Q: A leucine sits in the loop between two cysteine-bearing strands of the target, a DUF2147 domain-containing protein from Rhodobacterales. How does this antibody Fv meet that site?

Target: MLALPVQADVVHGVWQTQPDDKGQIGHVRISDCGAALCGTIVRAYDKTGNEITTKNVGKQIVSKMTPTAGGAYEGRVLVPKFNRSLNGKMEVKGKRLKISGCLLGICNSRTWIRVN

Starting Fv: VH: EVKLQESGPGLVAPSQSLSITCTVSGFSLTSYNVNWVRQPPGKGLEWLGMIEYDGDTYYNSALKSRLSISKDNSKSQVFLKMNSLQTDDTARYYCARDADDDDSGVLLYWGQGTSVTVSS VL: DIELTQSPASLAVSLGQRATISCRASKSLDNEFFTELFWYQQKPGQPPKLLIYLASYRLSGVPDRFWGSGSGTDFTLNIHPVEEEDAATYYCQHAGDSPYTFGAGTKLEIK

This is the structural model for those sequences.
Amino acid sequence: MLALPVQADVVHGVWQTQPDDKGQIGHVRISDCGAALCGTIVRAYDKTGNEITTKNVGKQIVSKMTPTAGGAYEGRVLVPKFNRSLNGKMEVKGKRLKISGCLLGICNSRTWIRVN
Amino acid sequence: EVKLQESGPGLVAPSQSLSITCTVSGFSLTSYNVNWVRQPPGKGLEWLGMIEYDGDTYYNSALKSRLSISKDNSKSQVFLKMNSLQTDDTARYYCARDADDDDSGVLLYWGQGTSVTVSS
Amino acid sequence: DIELTQSPASLAVSLGQRATISCRASKSLDNEFFTELFWYQQKPGQPPKLLIYLASYRLSGVPDRFWGSGSGTDFTLNIHPVEEEDAATYYCQHAGDSPYTFGAGTKLEIK
């Protein structure tokens, strides 16, 4: 009997980003893209909670995420402000998703919160 | 063992075109971006443009109309072409690779550069 | 385009003293993960060499006497204590949105 990896089901769904410097947040849908996981900004909200339209809605900001040991993932993250792609990691802990961007072995992270 | 080496004409007459080849080894052009930077004698560094691993190109806006960057992945070569040369295009021309795969603008590995003089 | 303004254009520092070089960006270089500011050293007859990445991290092999600081738009490179081999021109560079521009450079001389 194989131990099933439930991490893909746990990672799927909609996650709320941390606020940016304008107080705006995004909802990112994480889903399958071929053999990997991807995340696309599906909605954006201003600091008062009103839905807004931005050029970032529709952007794939998480891509090529494939499993690593311990239920984490490695792949790519896109920083929309500079259209900058970085090596990235993600890991689910309950209702929190830790998203990391890495350059030259230095990693910094943000925490996204499950919406659904 | 990452290496980049520029090869160019040395002396070019005004109004002519410049062609420089950057030959690389120790990495694949399908995984890394390559940038071009020039430096006039006694002056600072000027970023010219880059070609990304997937072939997309980006150029210095002041020079964009005269620049073309291309590559041949199978030959491990990147090409810089600049048209309508003026004497102030005299400089040392460098190619440089980005620090990590798929990252942009962090220039960790540099060639030695090739000197280009634009003179009649 | 993001502009970088370096100051001073040149400075002369006695051996063992501190050199401080400033770089100011026309727009914030912070993103959600990093600050996109880099420092290069260039000695005569050599290509530039990356020293500091992400405003404050030393590249492997760079001596501890070099350190960068700053965020947003205001950045400094410090060298203390200054040694003879530090005579060079120093450039800041951003790797935010294209085009990736350099500061005009700061020439450090040892007096």
């Amino acid at each position: 009997m194989l131990a099933l990896p439930v991490q893909a089901d746990v990672v799927h769904g909609v996650w709320q980003t941390q606020p940016d410097d304008k107080g705006q947040i995004g909802h990112v849908r994480i889903s399958d893209c071929g053999a990997a996981l991807c995340g696309t900004i599906v909605r954006a909200y201003d600091k008062t909670g009103n839905e807004i339209t931005t050029k970032n809605v529709g952007k794939q900001i998480v891509s090529k995420m494939t499993p690593t040991a311990g239920g984490a993932y490695e792949g790519r993250v896109l920083v929309p402000k500079f259209n900058r792609s970085l090596n990235g990691k993600m890991e689910v802990k309950g209702k929190r998703l830790k998203i990391s961007g890495c350059l030259l072995g230095i990693c910094n992270s943000r925490t996204w919160i499950r919406v659904n | 063992e990452v290496k980049l080496q520029e090869s160019g004409p040395g002396l070019v007459a005004p109004s002519q075109s410049l062609s420089i080849t950057c030959t690389v080894s120790g990495f694949s052009l399908t995984s890394y971006n390559v940038n071009w930077v020039r430096q006039p004698p006694g002056k600072g560094l000027e970023w010219l443009g880059m070609i990304e691993y997937d072939g997309d190109t980006y150029y210095n806006s002041a020079l964009k109309s005269r620049l073309s960057i291309s590559k041949d992945n199978s030959k491990s070569q990147v090409f810089l072409k600049m048209n309508s040369l003026q004497t102030d295009d005299t400089a040392r021309y460098y190619c440089a690779r980005d620090a990590d795969d798929d990252d942009s603008g962090v220039l960790l590995y540099w060639g030695q550069g090739t000197s280009v003089t634009v003179s009649s | 385009d993001i502009e970088l303004t370096q100051s001073p254009a040149s400075l002369a520092v006695s051996l063992g003293q501190r050199a401080t070089i400033s770089c100011r960006a026309s727009k914030s270089l912070d993103n959600e993960f990093f600050t996109e500011l880099f420092w290069y050293q260039q000695k005569p007859g050599q290509p530039p060499k990356l020293l500091i990445y992400l405003a404050s991290y030393r590249l492997s092999g760079v001596p501890d006497r070099f350190w960068g600081s700053g965020s947003g738009t205001d950045f400094t490179l410090n060298i203390h204590p200054v040694e003879e081999e530090d005579a060079a021109t120093y450039y800041c560079q951003h790797a935010g949105d294209s085009p990736y521009t350099f500061g005009a450079g700061t020439k450090l001389e040892i007096k």

A: Every structure and effect on binding here is calculated, not measured in an experiment. Numbering is sequential along each chain; HC and LC mark the antibody's heavy and light chains, and unmarked residues are the target's.

That leucine, Leu104, lies against HC Ala99, HC Asp100 and LC Tyr53. LC Phe33 and LC Phe34 cover the strands around Leu86 and Gly101, while LC Glu36 forms a salt bridge with Arg84.

Q: With that design as the template, what does LC Asn31→Phe + LC Tyr57→Trp + LC Gly96→Val do?

A: Computed binding falls sharply. In the template, LC Asn31 touches Val79 and Phe82, LC Tyr57 meets Ile106, and LC Gly96 grazes Phe82. Each mutation adds bulk, but the variant has no reliable placement, so crowding is only a guess.

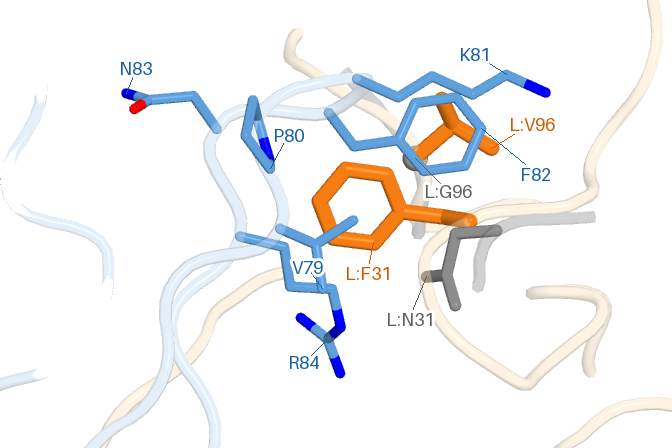
LC Asn31→Phe + LC Gly96→Val laid onto the earlier pose near Val79 and Phe82, with old side chains gray, new ones orange and target residues blue. The close-ups each come from a single predicted structure, whose polar contacts are dashed; the text counts only contacts that most of the models share.

Q: And LC Leu29→Met + LC Glu36→Gln + LC Tyr53→Trp?

A: This variant underperforms badly in silico. Neutral glutamine gives up Phe82 and the Arg84 salt bridge for Leu103. Tryptophan still covers Leu104 and Ile106 but loses tyrosine's hydrogen bond to the Leu104 backbone, and methionine changes little. Either polar loss could contribute.

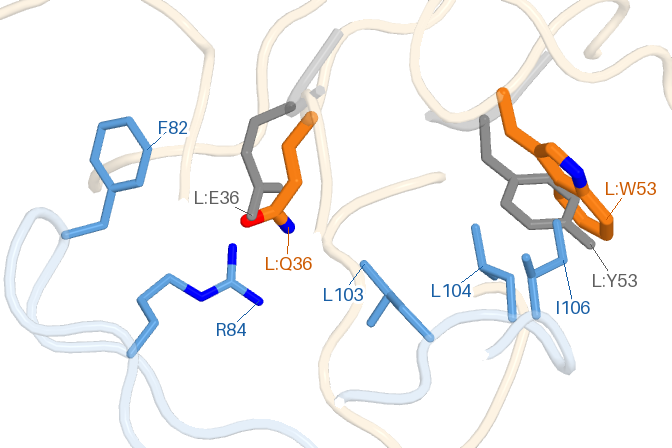
LC Tyr53→Trp + LC Glu36→Gln with Arg84, Leu103, Leu104 and Ile106.

Q: What about LC Asn31→Arg + LC Glu36→Tyr?

A: It is predicted to bind more tightly and becomes the template. Tyrosine lies against Arg84 in place of the salt bridge, and HC Asp103 gains hydrogen bonds to Arg84 and Ser85. Aromatic rings pair well with arginine, which may offset the like charge that LC Arg31 brings near Arg84.

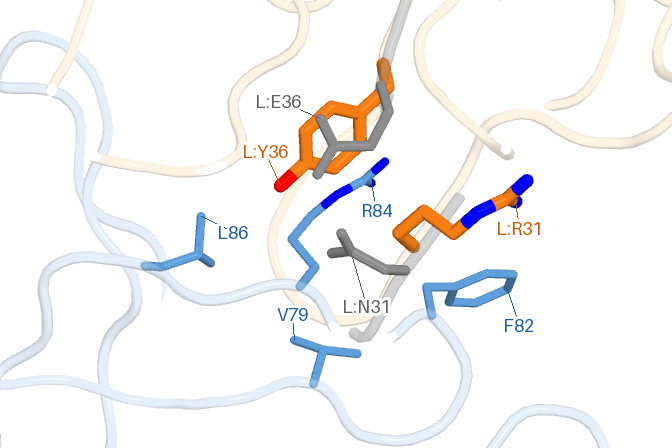
LC Asn31→Arg + LC Glu36→Tyr with Val79, Phe82 and Arg84.

Q: How does HC Ala99→Ser + LC Tyr36→Glu fare?

A: A much weaker binder is expected. The mutations make the side chains that met Leu104 and Arg84 more polar, but the modelled complex is too uncertain to show what replaces those contacts.

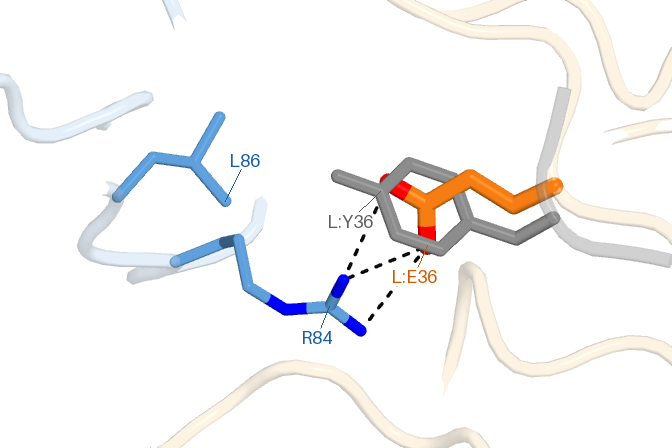
LC Tyr36→Glu with Arg84 and Leu86.

Q: What comes of HC Asp101→Tyr + LC Arg31→Thr + LC Tyr57→Phe?

A: Computed binding goes up, and all three mutations are kept. Threonine regains Val79, retains Phe82 and removes the positive charge beside Arg84, a plausible benefit. HC Tyr101 hydrogen-bonds to Arg76 where aspartate reached Asn87, and LC Phe57 stays on Ile106. Their contributions cannot be separated.

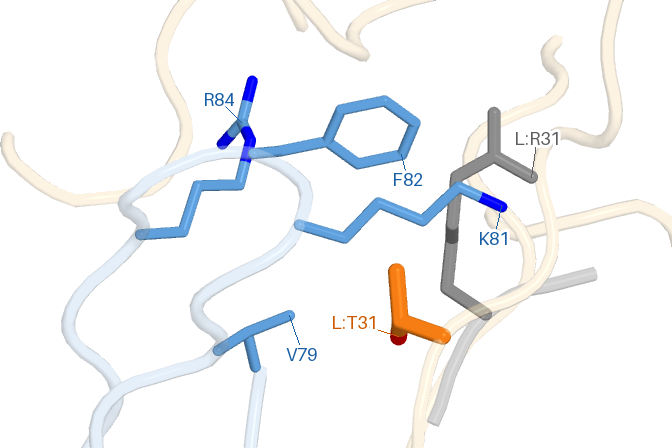
LC Arg31→Thr with Val79, Lys81, Phe82 and Arg84.

Q: And HC Tyr101→Lys + HC Asp102→Glu?

A: Predicted binding is about the same, so the template stays. Both the hydrogen bond and the salt bridge to Arg76 fade to glancing contact, suggesting that this arginine contributes little.

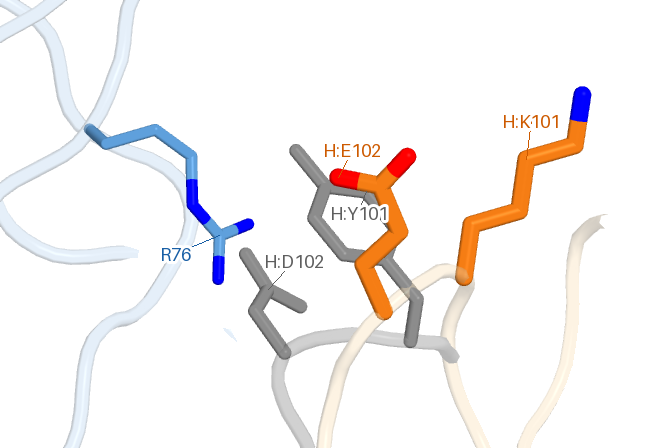
HC Asp102→Glu + HC Tyr101→Lys near Arg76, with the old binder laid onto the new pose.

Q: What does HC Asp103→Glu + LC Asp30→Glu do?

A: Computed binding holds level, and neither is adopted. Both acids lengthen without changing charge. HC Glu103 reaches Leu104 as well as Leu103, while LC Glu30 keeps a hydrogen bond to Lys81 through its backbone, which needs no particular side chain.

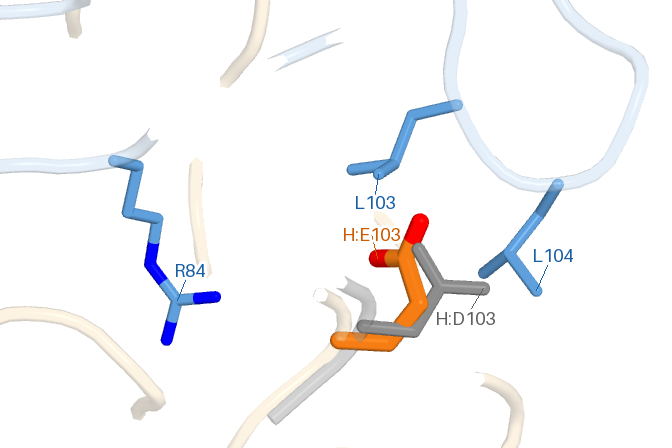
HC Asp103→Glu with Arg84, Leu103 and Leu104.

Q: How about LC Tyr53→Leu + LC Asp97→Arg?

A: It roughly matches the template in silico and is not carried forward. Leucine preserves the contacts with Leu104 and Ile106, so this greasy patch may not require a ring. Arginine only brushes Lys81 and Phe82, whereas aspartate rested against Phe82.

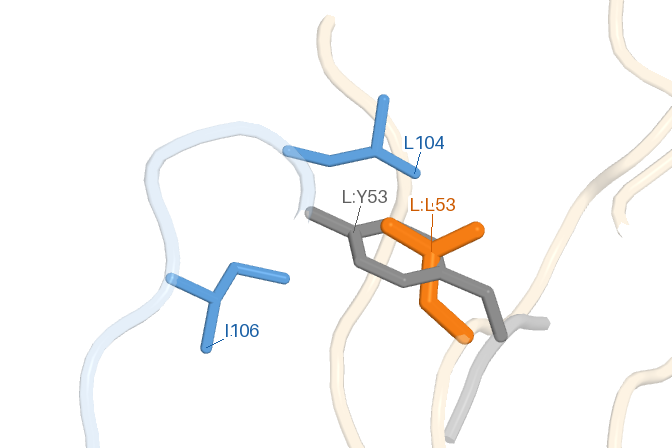
LC Tyr53→Leu with Leu104 and Ile106.

Q: What happens with LC Tyr36→Gly + LC Leu54→Glu?

A: The variant is predicted to bind far more weakly. Glycine has no side chain to cover Phe82 and Arg84, and glutamate sets a charge against Leu103 where leucine offered a nonpolar partner. LC Phe34 also loses Gly101, Cys102 and Ile106. Either mutation could be costly.

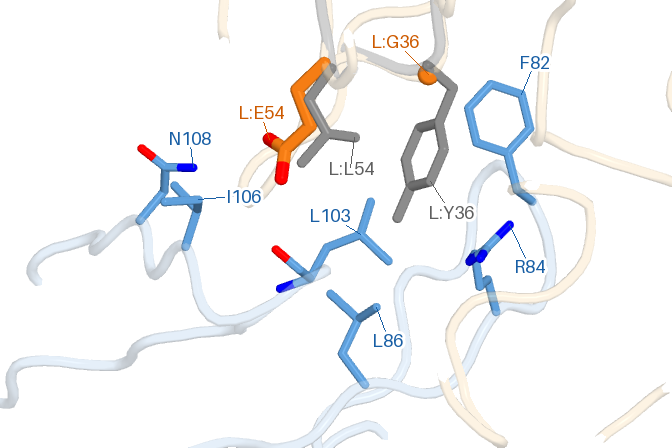
LC Tyr36→Gly + LC Leu54→Glu with Phe82, Arg84 and Leu103.

Q: And HC Ala99→Phe + LC Phe33→Ser?

A: Computed binding drops steeply. Serine keeps the backbone hydrogen bond to Asn108 but loses the ring's whole footprint, including Val77, Leu86, Ile99 and Gly101. HC Phe99 still touches Leu104, so the uncovered strands are the likelier cause.

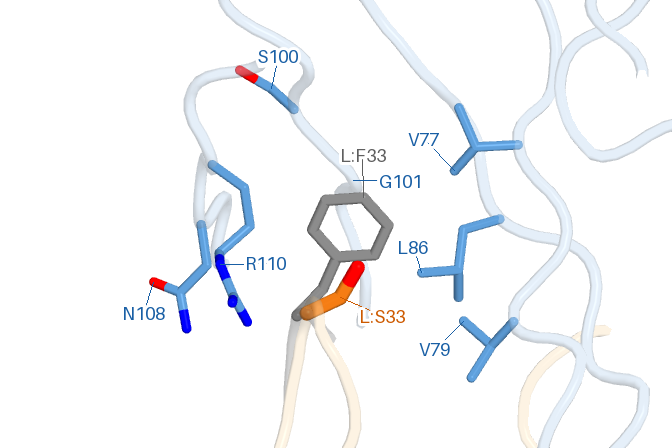
LC Phe33→Ser with Val77, Leu86, Gly101 and Asn108.

Q: What of HC Asp100→Gly + HC Leu108→Asp + LC Tyr36→Glu?

A: It is expected to be a far weaker binder. Glutamate restores the Arg84 salt bridge and touches Phe82, but lacks tyrosine's packing against Arg84. The mutated HC positions, previously without stable contact, merely skim Leu103 and Leu104. Charge pairing seems a poor substitute for the ring, though the HC loop's contacts also rearrange.

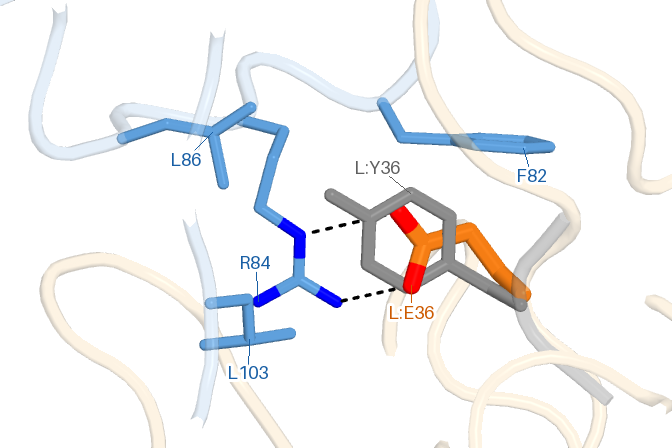
LC Tyr36→Glu with Phe82, Arg84, Leu86 and Leu103.

Q: How does LC Gly96→Leu + LC Asp97→Glu compare?

A: In silico, it underperforms by a wide margin. Leucine presses on Phe82, which glycine only grazed, while glutamate loosens aspartate's contact there. LC Tyr36 loses Phe82, and LC Ser28 and LC Asp30 lose their backbone hydrogen bonds to Lys81, as if added bulk displaces this target loop.

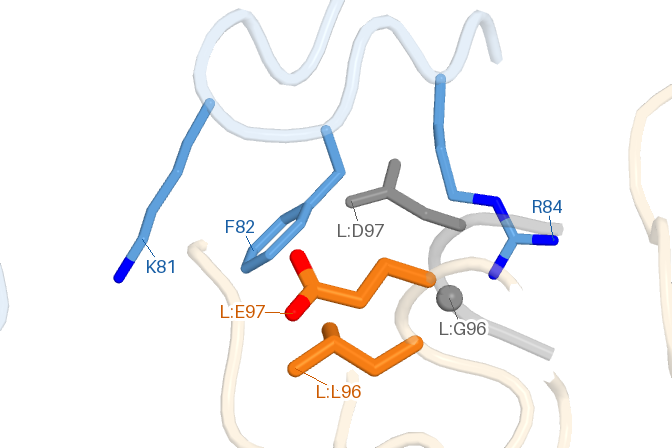
LC Gly96→Leu + LC Asp97→Glu with Lys81, Phe82 and Arg84.

Q: And HC Leu107→Lys + LC Thr35→Ile?

A: This variant outperforms the template in silico and replaces it. Neither position holds a lasting target contact before or after, so the effect is presumably indirect. HC Tyr101 settles onto Leu104 and Gly105, and HC Val106 onto Leu104, while the salt bridge from HC Asp102 to Arg76 disappears.

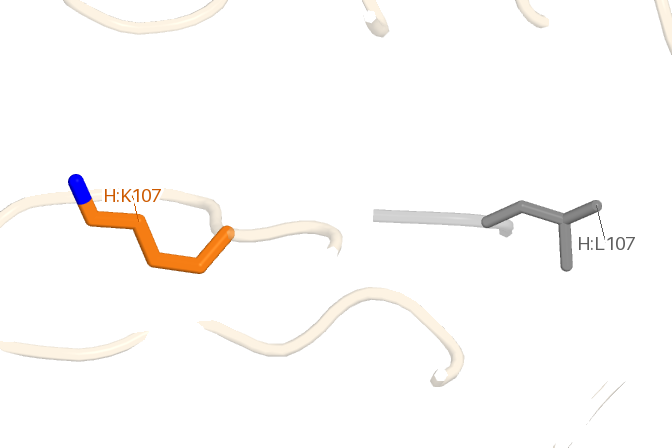
HC Leu107→Lys, with the old binder laid onto the new pose and no target residue close enough to draw.

Q: What does LC Ser28→Asp + LC Leu29→Val do?

A: Computed binding goes down. Aspartate turns serine's side-chain hydrogen bond with Lys81 into a salt bridge, but also approaches Asp21, and that repulsion may outweigh the gain. Valine, like leucine, scarcely reaches Lys81 and Phe82.

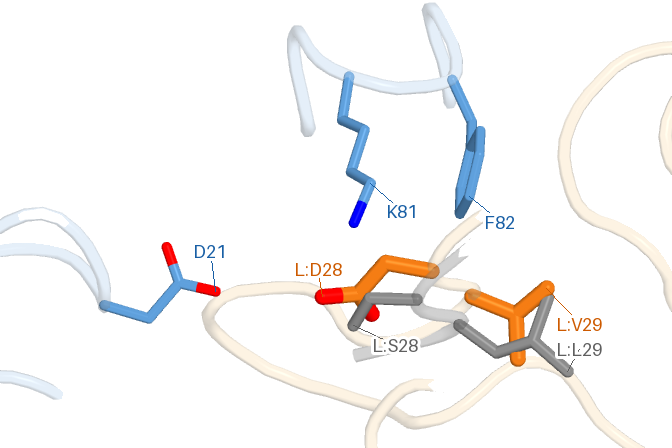
LC Ser28→Asp + LC Leu29→Val with Asp21, Lys81 and Phe82.

Q: What about LC Asp30→Leu + LC Tyr53→Asn?

A: Much weaker binding is predicted. LC Leu30 retains the backbone hydrogen bond to Lys81. The small, polar asparagine keeps Leu104 but loses Ile106, which leucine at that position preserves, and HC Tyr101 leaves Leu104 and Gly105. Thinner hydrophobic cover may explain the drop.

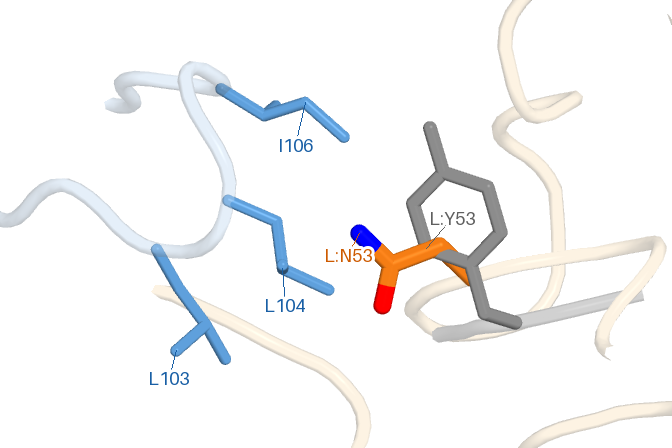
LC Tyr53→Asn with Leu103, Leu104 and Ile106.

Q: How does LC Tyr36→Gln + LC Tyr100→Arg fare?

A: It heavily underperforms in silico. Glutamine keeps Phe82 but loses Arg84 and Leu103, and the faint contact of LC position 100 moves from Arg84 to Lys81 and Phe82. The antibody repositions, with HC Ser31 and HC Tyr32 taking up Arg84 as HC Ala99 and HC Tyr101 leave Leu104.

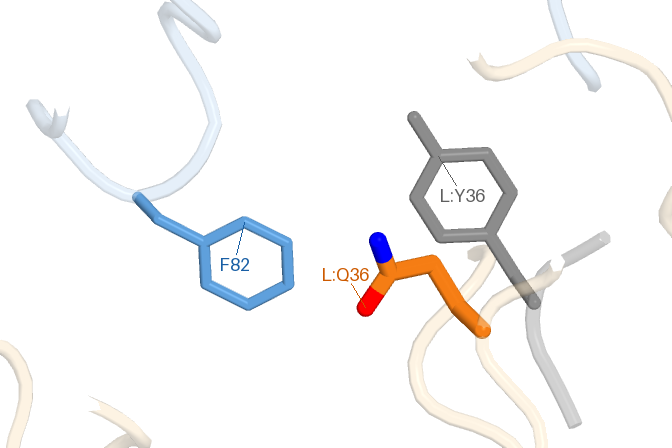
LC Tyr36→Gln near Phe82, with the old binder laid onto the new pose.

Q: And HC Ala99→Tyr + LC Tyr36→Asp + LC Asp97→Trp?

A: Computed binding goes far down. The antibody sits differently: HC Tyr99 meets Phe82 rather than Leu104, and LC Trp97 leaves Phe82 for Asp21 and Lys22. LC Asp36 holds none of tyrosine's contacts, and the new ones elsewhere apparently fail to compensate.

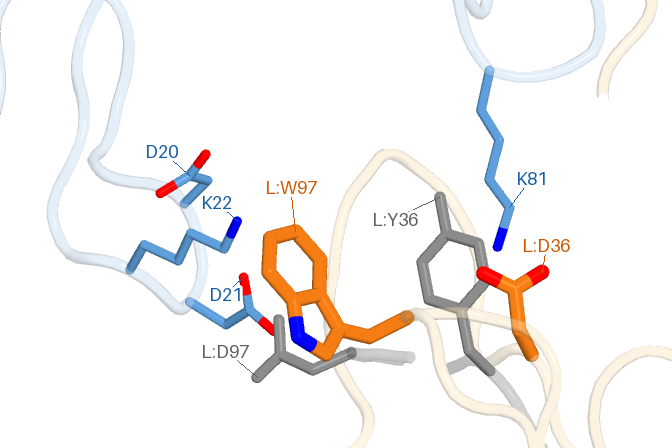
LC Asp97→Trp + LC Tyr36→Asp with Asp21, Lys22 and Lys81, the old binder laid onto the new pose.

Q: Which design comes out best overall?

A: It is the one carrying HC Asp101→Tyr + HC Leu107→Lys + LC Asn31→Thr + LC Thr35→Ile + LC Glu36→Tyr + LC Tyr57→Phe. It is predicted to bind far more tightly than the start, with a confidently modelled interface.

Its sequence: VH: EVKLQESGPGLVAPSQSLSITCTVSGFSLTSYNVNWVRQPPGKGLEWLGMIEYDGDTYYNSALKSRLSISKDNSKSQVFLKMNSLQTDDTARYYCARDADYDDSGVKLYWGQGTSVTVSS VL: DIELTQSPASLAVSLGQRATISCRASKSLDTEFFIYLFWYQQKPGQPPKLLIYLASFRLSGVPDRFWGSGSGTDFTLNIHPVEEEDAATYYCQHAGDSPYTFGAGTKLEIK

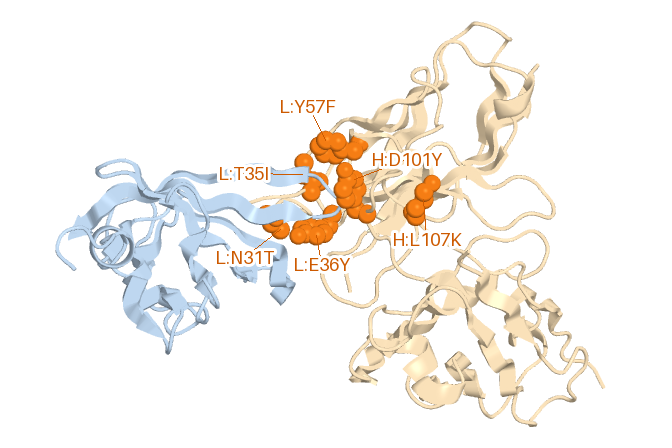
The whole final complex, target pale blue and binder pale orange, with side chains that differ from the start as orange spheres.

Q: What does this target want from a binder?

A: The predictions favor broad aromatic and nonpolar cover, though the mutations come in groups, so individual roles are inferred. LC Phe33 and LC Phe34 lie across the strands, LC Tyr36 spans Phe82, Arg84 and Leu103, and small, neutral LC Thr31 fits beside Val79 and Phe82. The stretch from Leu103 to Ile106 suits hydrophobic partners at LC positions 53, 54 and 57, along with HC Ala99, HC Tyr101 and HC Val106. Backbone hydrogen bonds secure Lys81, Arg84, Asn108 and Arg110.

They disfavor variants that remove the ring at LC 33 or 36, put small polar or charged side chains at LC 53 or 54, enlarge LC Gly96, or bring an acid near Asp21. Salt bridges to Arg76, Lys81 or Arg84 appear less valuable than keeping the hydrophobic surface covered.